# Fitting a minibinder to a viral CYTH domain protein

How can a small helical protein cover a surface that is part oily and part polar? The site on this target, a viral CYTH domain-containing protein, combines nonpolar side chains from strands and a helix with nearby acids, amides and a lysine. A binder has to shield the former from water without stranding the latter. Every structure and outcome here is computed, and none is measured.

Target sequence: MSNNNSIEIERKFLISGFPKVDFDEVGIVKTIYINIKYNSDGKISQEIRIRRWFESGKGYRPDALTFKSGGTLTRTEIETNLTDNSLFDCFNELGYNPIVKDYRGLYNNGYLIEFNLVDGGTDNAFYYAEVEFDSEEEANSYVWPFPEVFIEEVTNKPEYKMANYWKRTRG

Starting binder, 64 residues: VNYEDLTDEELREYRRKAWVKIVRKAMEGASEEELEELYRERLGGSFTEFYFIIFILDILRERQ

Modelled complex:
């Protein structure tokens, strides 16, 4: 179990659908939020989640259990690959209904763009994409390459954080 | 339990049921010692993962 093993620098984009390209990765990602805590100003101060990842043509990865806690400048993150994939099924049986993402990965100009359809086929469904960066300088200079599906950058909109979406849709 | 007699699917089902029991007993206030014994008997495996999960379950129980 590692402590604070990454700092995430990312930008998020609300989109109208998947672009018409050949994707490098195709899969389904299911996420259960076991717990979410908020500080007094309404910002997330803790997340605990289990993620199950299936990639077409490759199969399942180990389920990942993630604990994130922390402050405004850096977040402590502890993530472990579970050796027992039954814990996800346990929480699912206990009433934790997973967020389901239809995932498409594309390596484009040196960046991985992660496209998602969130909860497809439900009234809550929406498309969005994420791009992670090695530095703030790279993030600030990045130009979204698919204007045909672009709606809005939502990087700093808390309603598009998956933990807040979980709370809004699953309680 | 003799795991050699179970299919992969049956083993996953057995382990899922064992985790449900551990989670429910933790939420009912079972001691860490009781939960550890149940984990050793029913699941076996990494105690590092077990203690991380018990830490998480304590957080959940405190919110009841």
């Amino acid at each position: 179990m590692s402590n604070n093993n990454s700092i995430e620098i990312e930008r998020k984009f609300l989109i109208s659908g998947f672009p018409k390209v050949d994707f490098d990765e195709v899969g389904i990602v299911k996420t259960i939020y076991i717990n979410i805590k908020y500080n007094s100003d309404g910002k997330i101060s803790q997340e605990i989640r289990i993620r199950r990842w299936f990639e077409s043509g490759k199969g399942y990865r180990p389920d990942a259990l993630t604990f994130k806690s922390g402050g405004t400048l850096t977040r402590t993150e502890i993530e472990t690959n579970l050796t027992d994939n039954s814990l996800f099924d346990c929480f699912n049986e206990l009433g934790y209904n997973p967020i389901v993402k239809d995932y498409r990965g594309l390596y484009n100009n040196g960046y991985l763009i992660e496209f998602n359809l969130v909860d497809g086929g439900t009234d809550n469904a929406f498309y969005y994409a994420e791009v992670e960066f090695d530095s703030e300088e790279e993030a600030n200079s990045y130009v979204w390459p698919f204007p045909e599906v672009f709606i809005e950058e939502v990087t700093n909109k808390p309603e598009y954080k998956m933990a807040n979406y979980w709370k809004r849709t699953r309680g | 339990v003799n795991y050699e007699d179970l299919t992969d699917e049956e083993l996953r089902e057995y382990r899922r049921k064992a985790w449900v029991k551990i989670v429910r007993k933790a939420m009912e206030g079972a001691s860490e010692e009781e939960l550890e014994e149940l984990y050793r008997e029913r699941l076996g495996g990494s105690f590092t993962e077990f203690y991380f999960i018990i830490f998480i379950l304590d957080i959940l129980r405190e919110r009841q």

The binder meets the site with helices 1 and 3. Each design makes one substitution in the incumbent, the best binder so far, and is compared with it.

## 1. R12S

What happens when R12, in binder helix 1, becomes serine?

Result: Predicted binding is weaker, and the starting binder remains the incumbent. R12 only grazes target S86, whereas serine makes a backbone hydrogen bond to it. The contacts do not explain the decline.

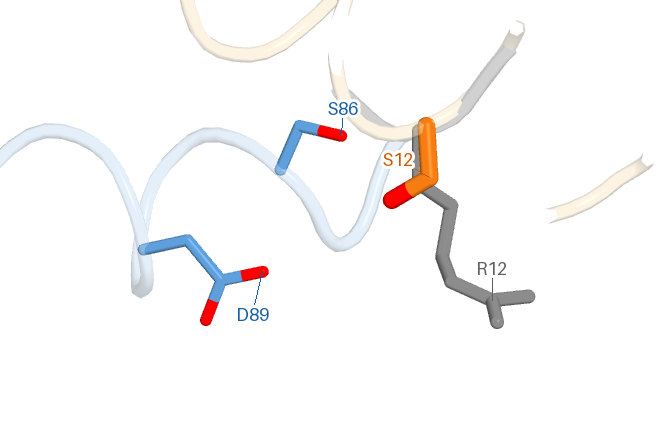
R12S beside target S86 and D89, with the old side chain gray, the new one orange and target residues blue. Here and below, any dashes link polar atoms that lie close in one sampled model; some don't hold up in repeat predictions, and the text doesn't count them.

## 2. F52R

How does arginine fare in place of F52, in helix 3?

Result: Binding is predicted to diminish sharply, so F52 stays. Its ring lies against target L65, F67 and T80, while arginine retains only T80. A charged group probably makes a poor cover for this largely nonpolar patch.

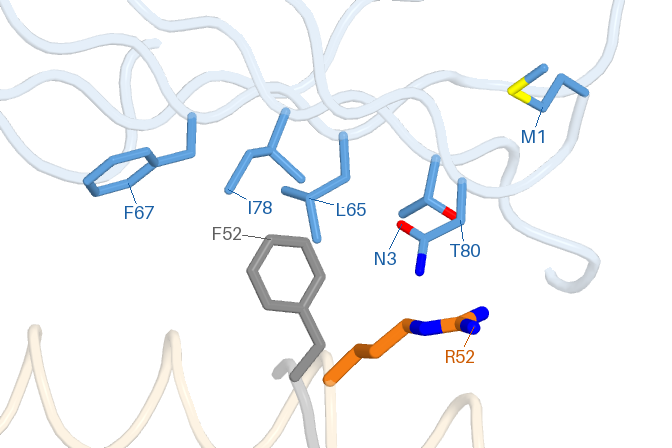
F52R with target L65, F67, I78 and T80.

## 3. I53V

What does trimming helix 3's I53 to valine do?

Result: The substitution is predicted to boost binding, and this design becomes the incumbent. I53 rests against target L87, while the smaller valine only brushes L65 and L87. Nearby, binder F52 gains contact with target E79. Removing a carbon may let the helix settle more comfortably, though the contacts give no clear cause.

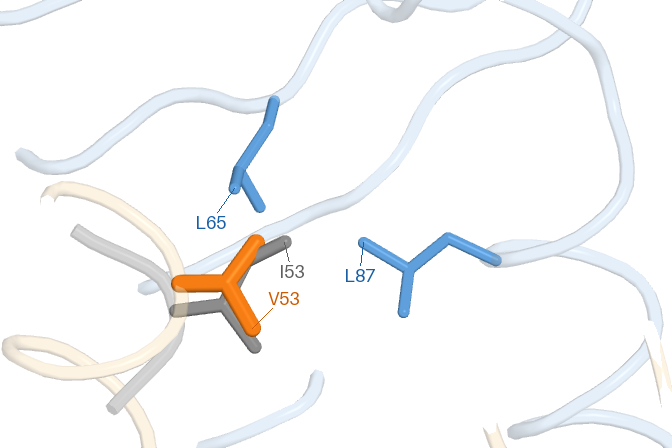
I53V near target L65 and L87.

## 4. R63D

What follows from reversing the charge at R63, at the end of helix 3?

Result: This design is predicted to bind more tightly, making I53V/R63D the incumbent. Arginine touches target N35 and K37 and hydrogen-bonds to N35 and the I36 backbone, but sits close to the like-charged target K167. Aspartate gives up the I36 bond and keeps the rest. Relief of repulsion near the lysines is a plausible reason for the gain.

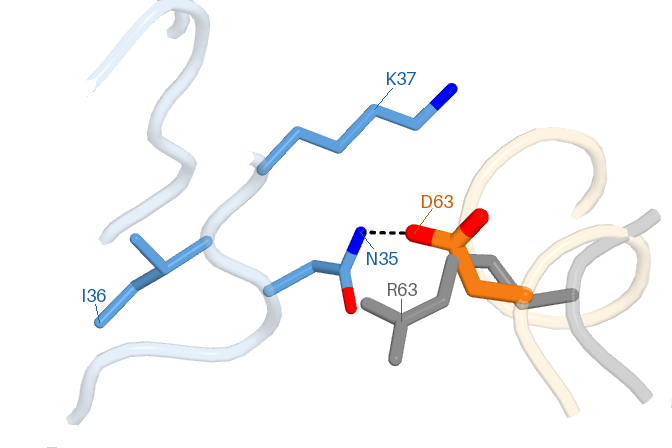
R63D with target N35, I36 and K37.

## 5. F52A

What if F52 is cut back to alanine?

Result: The design is much less likely to bind, by the model, and is dropped. In the incumbent, the ring spans target L65, F67, I78 and T80; alanine scarcely reaches L65 and T80. Together with F52R, this suggests that the position needs both bulk and nonpolar character.

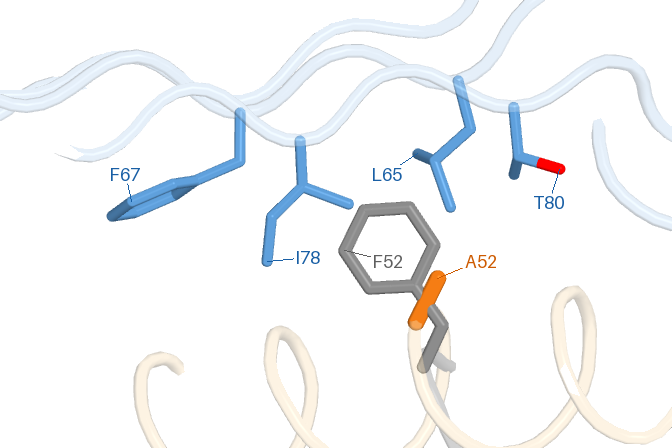
F52A with target L65, F67, I78 and T80.

## 6. V23M

How does methionine compare with V23, in helix 1?

Result: Predicted binding is far weaker, so valine stays. V23 nestles against C90 and L94 on the target helix. With methionine, the model cannot place the binder reliably, so the new contacts are unknown. The longer side chain may not fit between the helices.

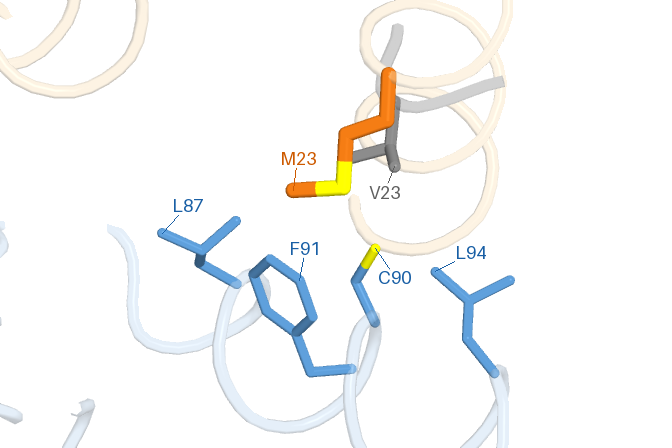
V23M near target L87, C90, F91 and L94.

## 7. E49L

What is the effect of replacing E49, in helix 3, with leucine?

Result: Predicted binding is essentially unchanged, and the incumbent stands. Glutamate touches target loop residues L82 and T83 and hydrogen-bonds to T83, including its backbone. Leucine keeps only the L82 contact. Those bonds may be worth little because water can supply similar ones.

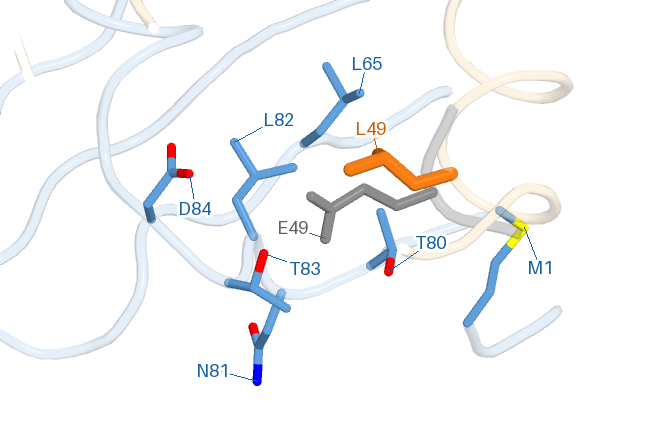
E49L with target T80, N81, L82 and T83.

## 8. F55L

How does the binder respond when F55, in helix 3, becomes leucine?

Result: It is predicted to bind much more weakly, so F55 is retained. The ring meets target F67, whereas leucine finds no lasting partner. Binder I59 loses its contact with F67 too. Being nonpolar seems insufficient here without the ring's reach or flat face.

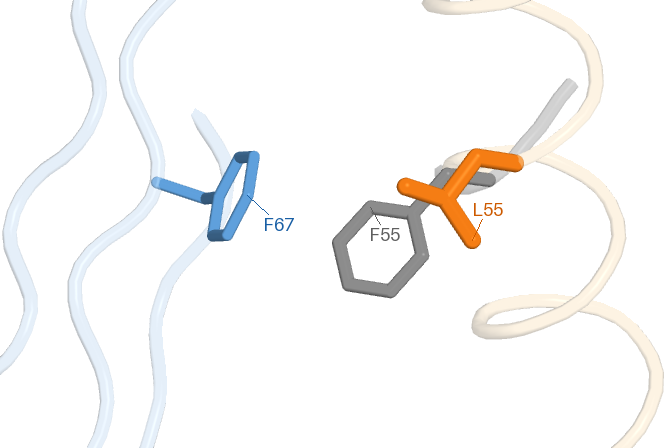
F55L beside target F67.

## 9. I59D

What happens with aspartate in place of helix 3's I59?

Result: The substitution is predicted to diminish binding and is not kept. Isoleucine covers target Q46, I48 and F67. Aspartate exchanges these contacts for a salt bridge to K37 and a hydrogen bond to Q46. The new polar bonds apparently fail to repay the lost nonpolar packing.

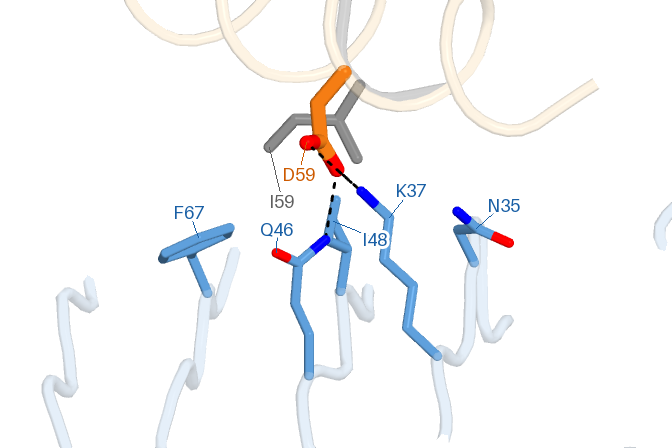
I59D with target K37, Q46, I48 and F67.

## 10. V20R

What does arginine do in place of V20, in helix 1?

Result: By the model, the design is less likely to bind, so V20 stays. Both side chains touch target C90, and arginine adds a salt bridge to E93. However, binder V23 loses its contacts with target C90 and L94. The larger residue may disturb the fit between the helices.

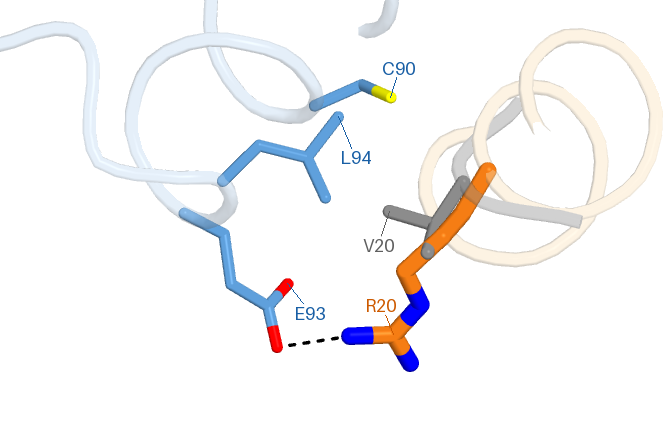
V20R with target C90, E93 and L94.

## 11. I56D

How does aspartate fare at I56, midway along helix 3?

Result: Predicted binding is much weaker, and the incumbent is unchanged. I56 sits among target I34, I48 and F67. With aspartate, the model finds no dependable arrangement of the complex. Burying a charge among these oily side chains would probably be costly.

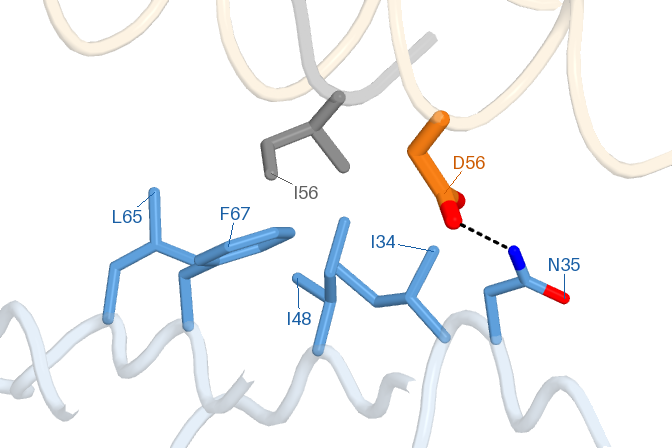
I56D near target I34, I48, L65 and F67.

## 12. E49V

What if E49 becomes valine?

Result: The design is about as likely to bind, by the model, and E49 stays. Valine lacks glutamate's hydrogen bonds to target T83 and only skims T80, N81 and L82. As with leucine, the loss matters little, suggesting a tolerant position at the interface's edge.

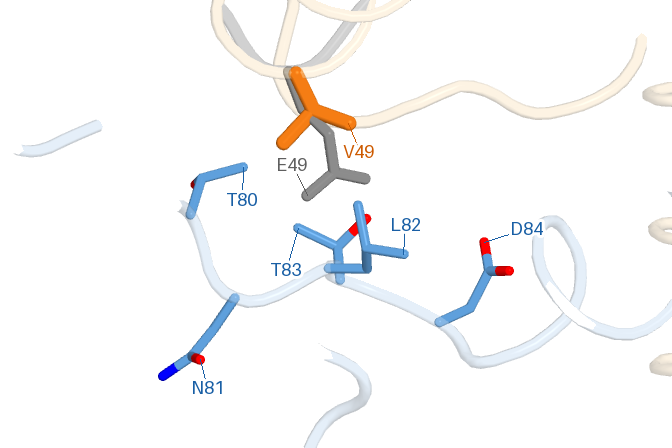
E49V beside the target segment from T80 to D84.

## 13. L57Q

What comes of changing L57, in helix 3, to glutamine?

Result: Binding is predicted to diminish greatly, so leucine is kept. L57 only grazes target F91, and glutamine makes no persistent target contact. Yet binder F52 loses target I78 and T80, and binder V53 loses target L87. Leucine may support the binder's own core and so help position helix 3.

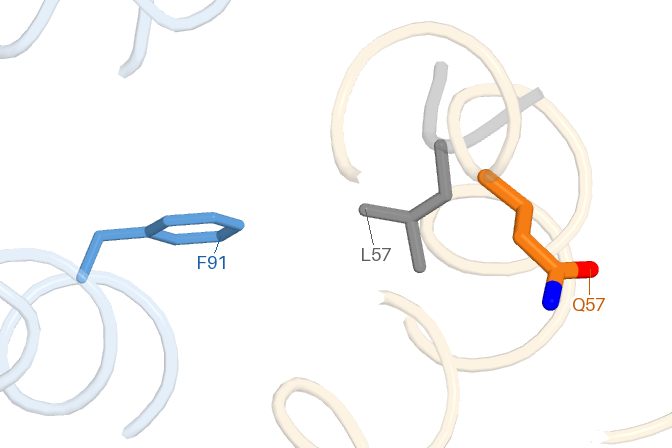
L57Q near target F91.

## 14. R16Y

How does tyrosine compare with R16, in helix 1?

Result: The design is predicted to bind far more weakly and is set aside. Arginine lies against target D89 and forms a salt bridge with E93. Tyrosine touches D89, C90 and E93 but cannot pair charges, and binder V23 loses target L94. This acidic stretch appears to prefer a positive partner at this position.

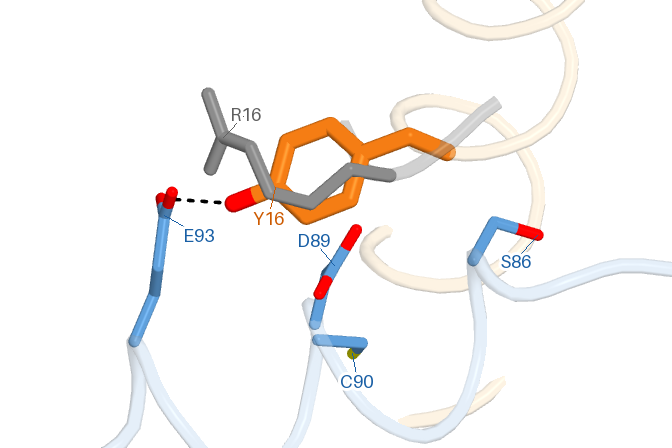
R16Y with target D89, C90 and E93.

## 15. D63L

What happens when the incumbent's D63 becomes leucine?

Result: Predicted binding is far weaker, so aspartate stays. D63 touches target N35 and K37 and hydrogen-bonds to N35, while leucine makes only glancing contact with N35. Leucine also lacks arginine's positive charge, so avoiding repulsion seems to be only part of the requirement. A polar partner for N35 probably matters too.

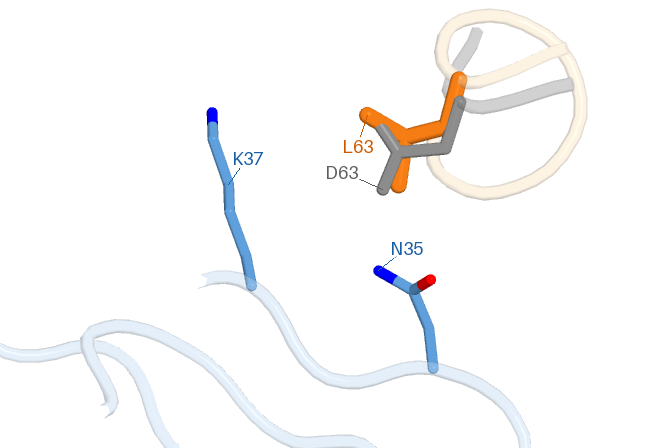
D63L with target N35 and K37.

## 16. R12Q

What is the effect of glutamine at R12?

Result: Predicted binding holds about level, and the incumbent stands. Where arginine just brushes target S86, glutamine rests against it and hydrogen-bonds to D89. Since serine fares worse, a longer side chain may suit this position, perhaps by stabilizing the helix, while charge seems optional.

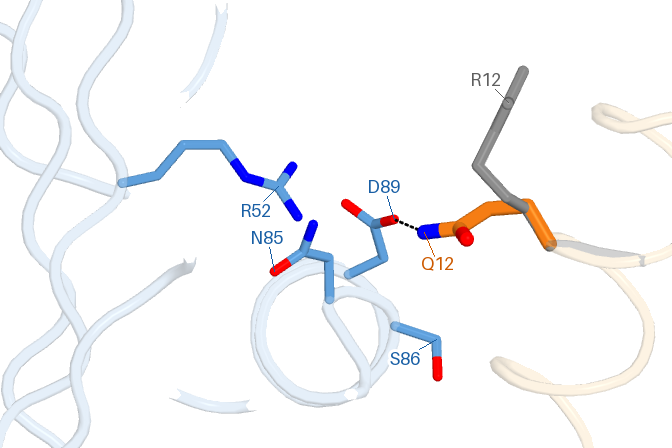
R12Q near target N85, S86 and D89.

## 17. F55I

How does isoleucine fare in place of F55?

Result: The design is far less likely to bind, by the model, so F55 remains. Isoleucine hardly reaches target F67, the ring's partner. Binder I59 also loses target F67, and binder F52 loses target I78. Both aliphatic replacements point to a need for the aromatic ring's size or shape.

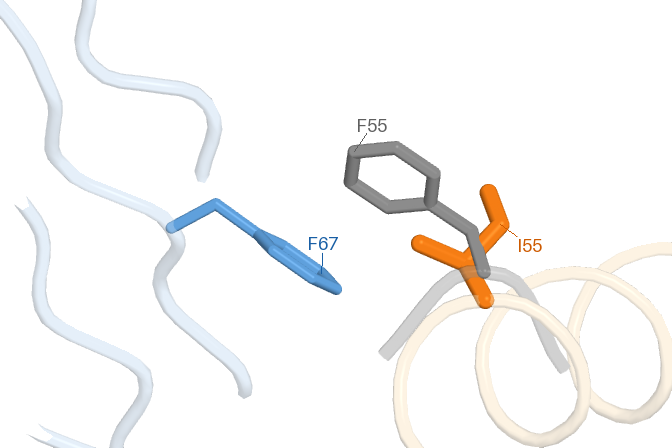
F55I beside target F67.

## 18. I56A

What does shortening I56 to alanine do?

Result: The substitution is predicted to diminish binding steeply and is discarded. Of isoleucine's target partners, I34, I48 and F67, alanine keeps only I48. Alanine brings no charge, so together with I56D this suggests that the space needs filling with nonpolar bulk.

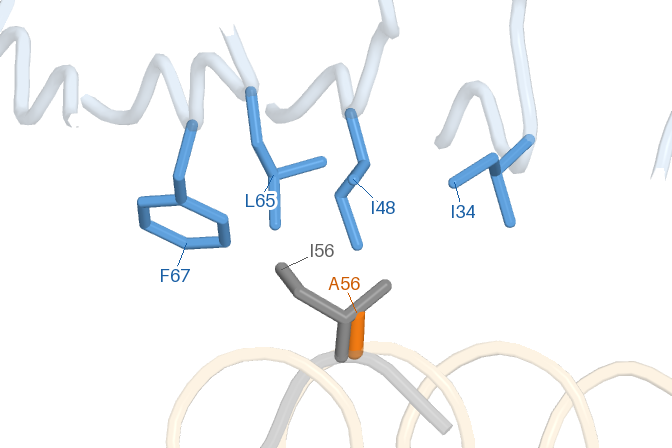
I56A with target I34, I48, L65 and F67.

## 19. Y51E

What if Y51, in helix 3, becomes glutamate?

Result: Predicted binding is much the same, and the incumbent keeps its place. Neither side chain makes lasting contact with the target, which probably explains why so different a residue is tolerated.

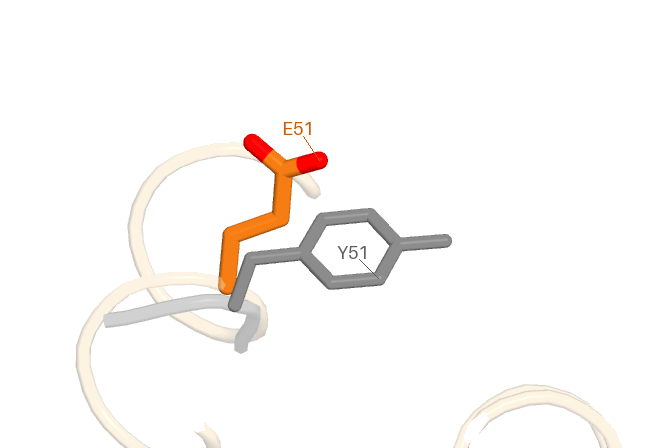
Y51E, with no target residue close enough to be drawn.

## The best design

The best binder is I53V/R63D. Its predicted binding is much stronger than the starting binder's, and its interface is modelled with confidence.

Final sequence: VNYEDLTDEELREYRRKAWVKIVRKAMEGASEEELEELYRERLGGSFTEFYFVIFILDILREDQ

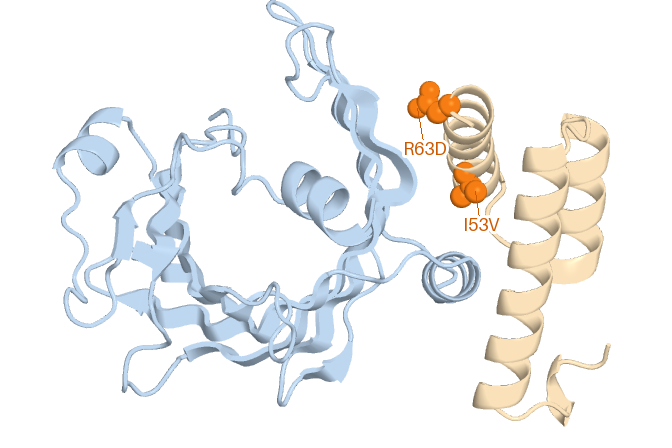
The final complex, with the target pale blue, the binder pale orange and the I53V/R63D side chains as orange spheres.

## What this target wants from a binder

The predictions favor a nonpolar face on binder helix 3 covering target I34, I48, L65, F67 and I78. That means aromatic rings at binder positions 52 and 55 and bulky aliphatic residues at 56 and 59. Valine is preferred to isoleucine at 53, and leucine to glutamine at 57. At 63, aspartate suits target N35 and K37 better than arginine or leucine does.

On binder helix 1, the predictions favor compact valines at 20 and 23 against the target helix around C90, with arginine at 16 pairing with target E93. Binder R15, W19 and L60 also contact the target but are untested. Binder positions 49 and 51 tolerate the changes tried, and 12 accepts glutamine more readily than serine.

The changes to avoid, according to the model, are shrinking or charging binder positions 52 and 56, removing the ring at 55, enlarging 20 or 23, and trading nonpolar packing for a salt bridge.